Scientist: The target is acylphosphatase, with this sequence: MTTNNNGQAEERRAKTVRVLIKGRIQGVFYRNWTVENARELGMNGWVRNRRDGSVEALFSGDTQLVDRMVEKCRCGPNGASVTGVQVHPSSETAGDGFQKKPTL

The starting minibinder is: MIDFEKMSRDELDELYKEEPELDSHVLDYKDVVNMVKIIVAEGSPDEKKQLRKLKKIAKKLLKKVKGSSKLSKILRKNYRKIIKKIERLIAQ

This is the structural model for those sequences.
Amino acid sequence: MTTNNNGQAEERRAKTVRVLIKGRIQGVFYRNWTVENARELGMNGWVRNRRDGSVEALFSGDTQLVDRMVEKCRCGPNGASVTGVQVHPSSETAGDGFQKKPTL
Amino acid sequence: MIDFEKMSRDELDELYKEEPELDSHVLDYKDVVNMVKIIVAEGSPDEKKQLRKLKKIAKKLLKKVKGSSKLSKILRKNYRKIIKKIERLIAQ
């Protein structure tokens, strides 16, 4: 439970985003890096390679931690060269935990 | 013997219809192979340190490949080969 500056009790907000990451990011363990970091932040969702060379992820969890996860994606693991991160609100239901999905 | 390094995406898709869990493991293996290429091509003073780190990652990934199927056994064999290559590169 998080209290705002007016003393109102406000439940910690959750959100879900779909993220598309572009650059030189496949072949450098980007998916494994994503799983590790997302799990550390308590995210539910998934990550996958796409055939066009991009990486796609769904992050669901606490709003501030989702934003933190997205900012981490702008750097990625050593060896990655991220050129773009597109973030879209999503209503997709994430399951429990964070996994890799087959390439699409 | 199957060489996962050289398989096309379409060939991998057909393979994964039978064993969906292998998709992730084969992609991890291909990442190891690609990272060896990147590290060697870069040729930085830290090359051996990077290869030692990659070896540890590859060994951890190999341990995650479970099962008794022909494909999983071949993938583990491929992992052992790339790990030996990394060891030789470190020893140079």
């Amino acid at each position: 439970m998080t209290t705002n500056n007016n003393g109102q009790a406000e439940e910690r907000r959750a959100k879900t985003v779909r993220v598309l990451i572009k650059g030189r990011i496949q072949g450098v363990f980007y998916r494994n890096w994503t799983v590790e970091n997302a799990r550390e932040l308590g995210m539910n969702g998934w990550v996958r390679n796409r055939r066009d060379g991009s990486v796609e992820a769904l992050f669901s969890g606490d709003t501030q931690l989702v934003d933190r996860m997205v900012e981490k994606c702008r750097c990625g693991p050593n060896g990655a060269s991220v050129t773009g991160v597109q973030v879209h609100p999503s209503s997709e239901t994430a399951g429990d935990g964070f996994q890799k999905k087959p390439t699409l | 013997m199957i060489d996962f390094e050289k398989m096309s995406r379409d060939e991998l898709d057909e393979l994964y219809k039978e064993e969906p869990e292998l998709d992730s493991h084969v992609l991890d293996y291909k990442d190891v192979v690609n990272m060896v290429k990147i590290i060697v091509a870069e040729g930085s003073p830290d090359e051996k340190k990077q290869l030692r780190k990659l070896k540890k990652i590859a060994k951890k990934l190999l341990k995650k490949v479970k099962g008794s199927s022909k494909l999983s056994k071949i993938l583990r064999k491929n992992y052992r080969k790339i790990i030996k290559k990394i060891e030789r590169l470190i020893a140079q």

Colleague: Every structure and every effect on binding here is a computational judgement of a predicted interface, not a measurement.

Scientist: Is the binder with R9V and D23A affinity-enhancing, affinity-reducing or neutral?

Colleague: Affinity-reducing, by prediction. Binder R9 rests against target R51 despite their like charges, and binder D23 grazes target P102 and T103. Both side chains get shorter, but the design has no reliable placement to show which matters. The starting sequence remains the parent, the best design so far.

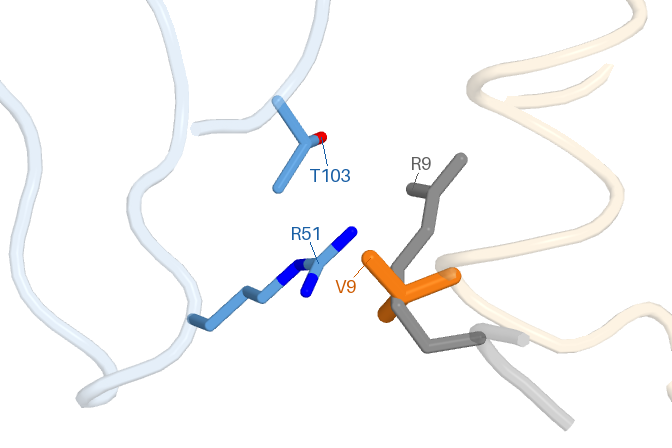
Binder swap R9V near target R51 and T103, with the old side chain gray, the new one orange and target residues blue. In every panel, a dashed line is a polar contact in that particular model; the description keeps to bonds found in a majority of the models.

Scientist: Suppose D28Q and D31L are present. Is this a poorer binder?

Colleague: Yes, a far poorer one in the prediction. On the binder's second helix, D28 forms salt bridges with target R31 and K100 and hydrogen-bonds to target N32. Binder D31 also pairs with target R31 and hydrogen-bonds to the backbone of target F29. Removing both charges probably strips away a polar anchor.

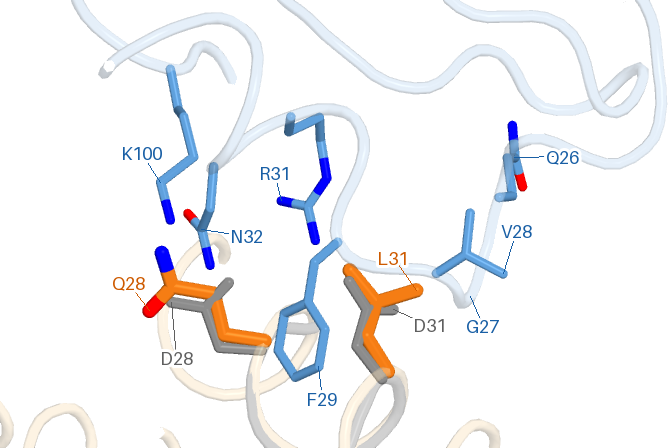
D28Q and D31L overlaid on the parent's pose, near target F29, R31, N32 and K100.

Scientist: True or false: D31M with V32Y costs some binding.

Colleague: True, much of the predicted binding is lost. Methionine cannot reproduce the salt bridge of binder D31, and tyrosine adds bulk where binder V32 meets target F29. Either could be responsible.

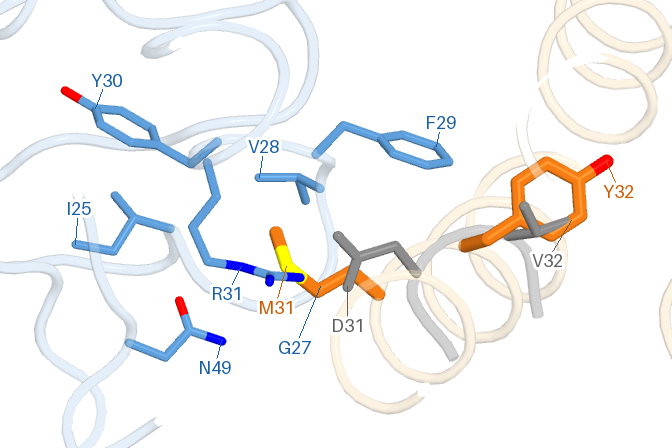
D31M and V32Y overlaid on the parent's pose, near target G27, F29 and R31.

Scientist: Summarise the binding consequence of D23V with D31E.

Colleague: Greatly reduced binding, as modelled. Glutamate keeps the charge of binder D31 but is one carbon longer. Since the aspartate fits against target G27 and F29, length may matter as well as charge, though D23V could contribute.

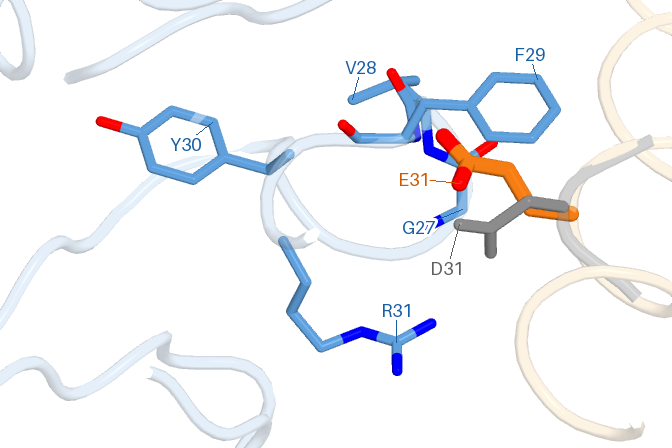
D31E overlaid on the parent's pose, beside target G27 through R31.

Scientist: Would L27M with D31T strengthen the grip?

Colleague: No, it sharply weakens the predicted grip. Binder L27 lies against target R31, and methionine keeps that position hydrophobic. Threonine lacks the carboxylate that binder D31 offers the same arginine, making it the likelier cause.

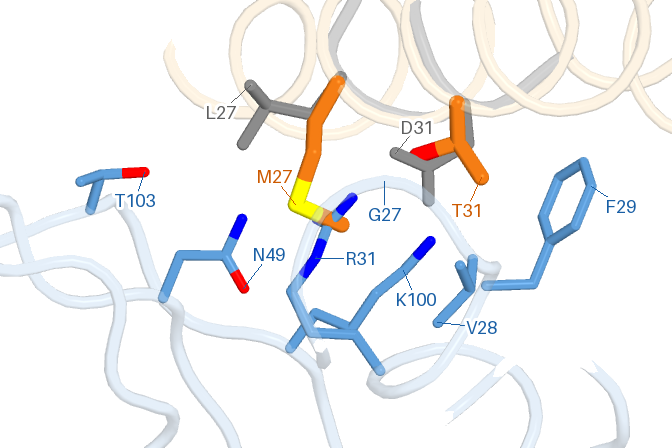
L27M and D31T overlaid on the parent's pose, near target F29, R31 and T103.

Scientist: How would you classify the design with S24D and V32F?

Colleague: As affinity-reducing in the prediction. In the parent, binder S24 hydrogen-bonds to target K100, and binder V32 touches target F29. Phenylalanine might crowd that ring, but the new contacts are too uncertain to tell.

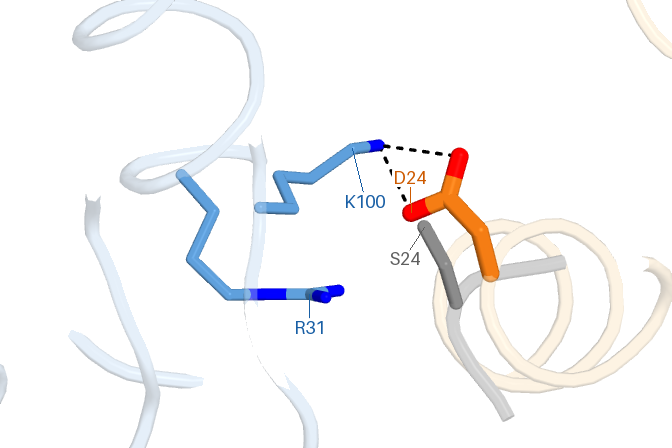
S24D beside target R31 and K100.

Scientist: Suppose the binder carries D10W and M35G. Does it bind more poorly?

Colleague: Yes, it is expected to bind far more poorly. Binder D10 has no lasting target contact, whereas M35 covers target V28 and F29. Glycine removes that hydrophobic side chain and tends to loosen helices, a plausible explanation, although the tryptophan's effect cannot be separated.

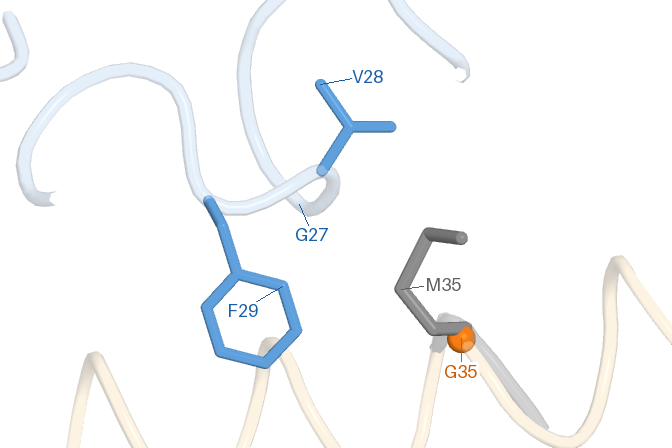
M35G overlaid on the parent's pose, near target G27, V28 and F29.

Scientist: True or false: D10M with D31Q sacrifices binding.

Colleague: True, computed binding falls steeply. Glutamine can hydrogen-bond but has no charge to pair with target R31. Every design replacing binder D31 fares much worse, whatever the accompanying swap, which suggests this site needs aspartate itself.

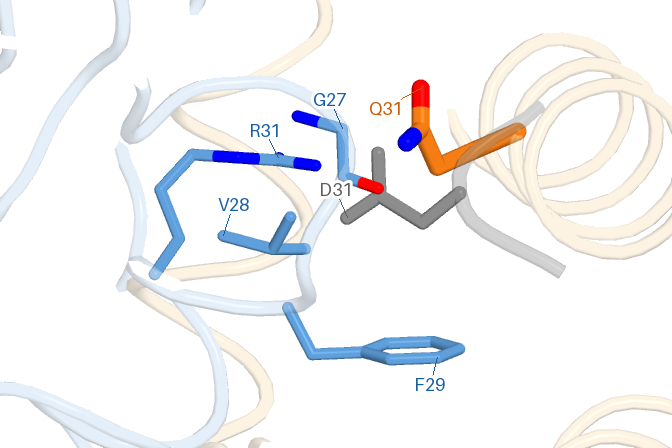
D31Q overlaid on the parent's pose, near target G27, F29 and R31.

Scientist: Sum up what R9K with S24D does.

Colleague: Predicted binding is essentially unaltered, so the parent stays. Binder D24 replaces serine's hydrogen bond with salt bridges to target R31 and K100. However, binder D31 loses its bridge to target R31, and binder K9 does not keep the contact with target R51. Gains and losses may cancel. This also casts suspicion on V32F in the earlier S24D design.

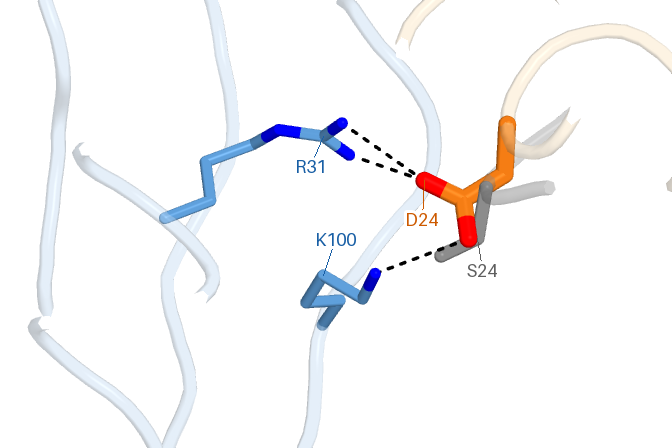
S24D with target R31 and K100.

Scientist: Would D13Q with L27K tighten the hold?

Colleague: No, the modelled hold is far weaker. D13Q removes the charge that pairs with target R51, while L27K puts a positive charge where leucine meets target R31. Both plausibly suit this basic surface less well.

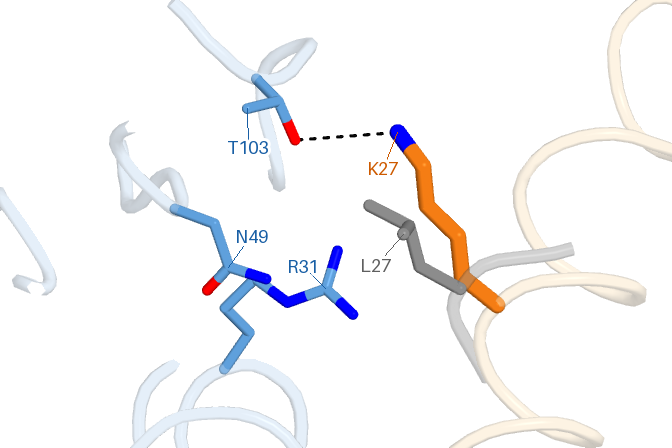
L27K near target R31, N49 and T103.

Scientist: Classify the design with E21K and I74K.

Colleague: Strongly affinity-reducing, by prediction. Neither binder E21, on the second helix, nor I74, on the fourth, steadily touches the target, so contacts do not explain it. Added positive charge or a disturbed fold might.

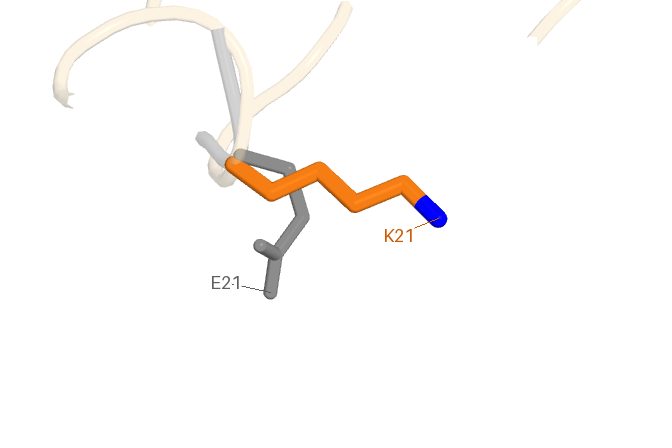
E21K overlaid on the parent's pose, with no target residue close enough to draw.

Scientist: Suppose L27D and V36S are present. Is the binder poorer?

Colleague: No, it is predicted to be better, and it becomes the parent. Binder D27 lies against target R31 as leucine does and adds a hydrogen bond to target T103, while binder D23 settles against target P102. Binder position 36 has no steady target contact before or after. The new contacts may help, but neither swap can take sole credit.

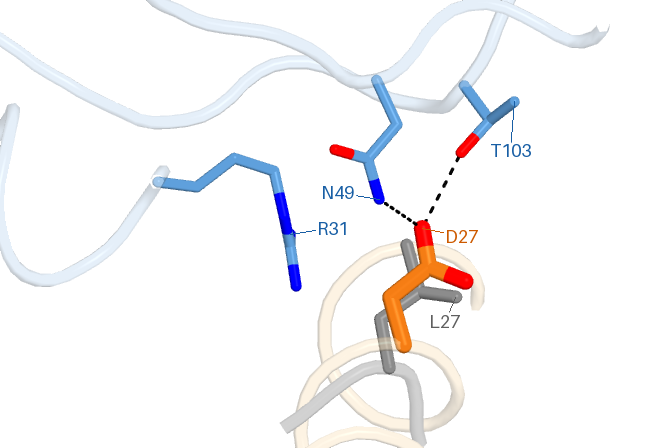
L27D near target R31, N49 and T103.

Scientist: True or false: adding V32T and L54D costs binding.

Colleague: False; predicted binding rises greatly, and both swaps carry forward. Binder T32 only brushes target F29, less closely than valine, while binder D54 on the third helix keeps leucine's contact with that ring. The hydrogen bonds from binder S24 to target K100 and from binder D31 to the target F29 backbone disappear, so contacts do not account for the gain. Extra negative charge may suit the basic site.

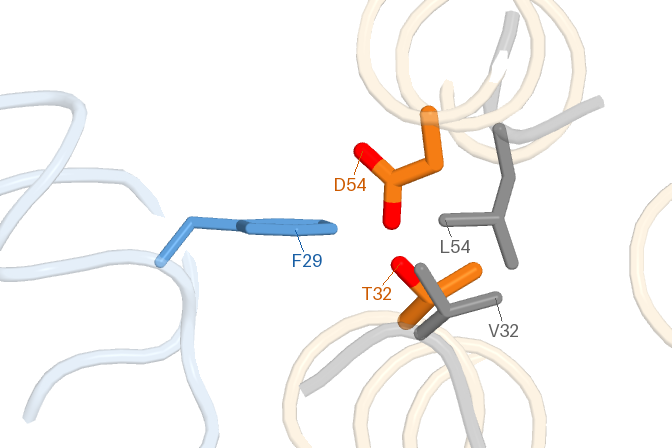
V32T and L54D around target F29.

Scientist: Summarise the consequence of D23E with D27L.

Colleague: Greatly enhanced binding in the prediction, making this the parent. Binder D23 touches target P102 and hydrogen-bonds to the backbone of target T103. E23 keeps that bond, lies against T103 and bonds to its side chain too. The restored binder L27 trades aspartate's bond to target T103 for contact with target R31, and binder D31 regains its bond to the target F29 backbone. Glutamate's longer reach may let it take over the threonine while leucine covers the arginine.

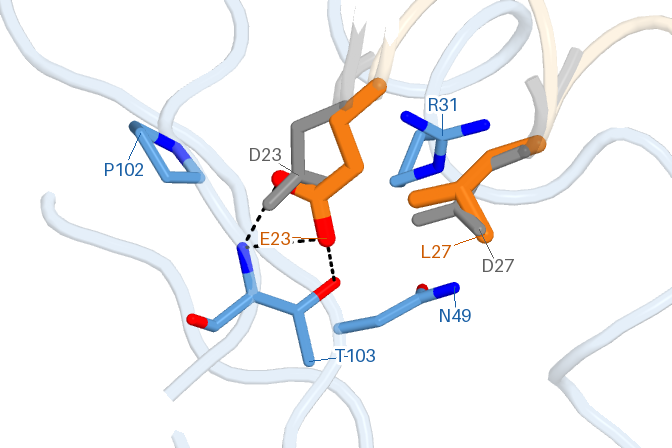
D23E and D27L near target R31, P102 and T103.

Scientist: Would E23D with I38T strengthen the grip?

Colleague: No, the expected grip is far weaker. The shorter binder D23 touches target P102 but loses the hydrogen bonds to target T103. Binder I38 rests against target R24, a contact that T38 does not keep. Either loss could matter.

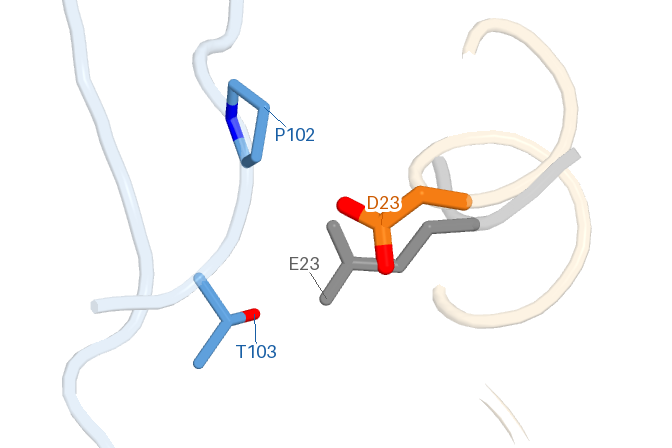
E23D beside target P102 and T103.

Scientist: Is D13E with L61P enhancing, reducing or neutral?

Colleague: Strongly affinity-reducing, as computed. Binder D13 pairs with target R51, and glutamate keeps the charge with a different reach. Binder L61 contacts target F29 from the third helix, which proline is likely to distort. That is the more obvious suspect, but no dependable pose confirms it.

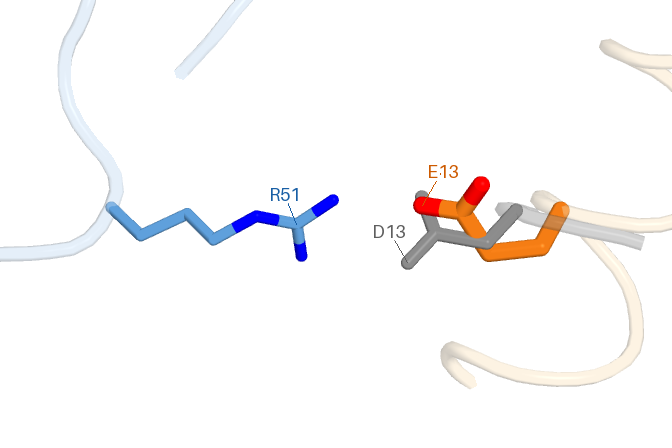
D13E overlaid on the parent's pose, near target R51.

Scientist: Which design comes out best overall?

Colleague: The one carrying D23E, V32T, V36S and L54D, with leucine back at position 27. Its predicted binding is far better than at the start, and its interface is modelled with confidence. Its sequence is: MIDFEKMSRDELDELYKEEPELESHVLDYKDTVNMSKIIVAEGSPDEKKQLRKDKKIAKKLLKKVKGSSKLSKILRKNYRKIIKKIERLIAQ

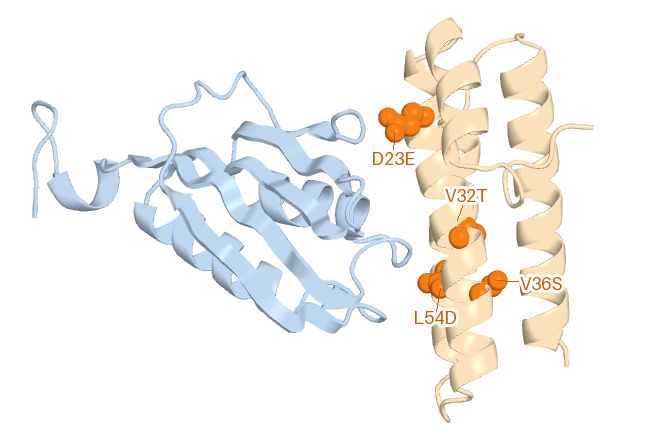
The final complex, with the target pale blue, the binder pale orange and side chains that differ from the start as orange spheres.

Scientist: What does this target want from a binder?

Colleague: The predictions favor a helix that brings acids to the target's basic residues and lies along its G27 to F29 loop. Central is an aspartate at binder position 31, which bonds to that loop's backbone and pairs with target R31. Around it, binder D28 pairs with target R31 and K100, binder D13 with target R51, and binder E42 with target R24. Glutamate at binder position 23 has the reach to engage target T103, and binder S24, N34 and Q50 hydrogen-bond to target K100, G27 and N78, respectively.

They also favor hydrophobic cover for target F29 from binder M35, I57 and L61, with room for the small polar T32 and D54 alongside. Binder L27 and I38 supply nonpolar surfaces against target R31 and R24.

Because the swaps come in pairs, the cautions are inferences: avoid replacing binder D31, even with glutamate, neutralising the salt-bridging acids, adding positive charge, placing an aromatic ring at position 32, shortening E23 or I38, or putting glycine or proline into the contacting helices.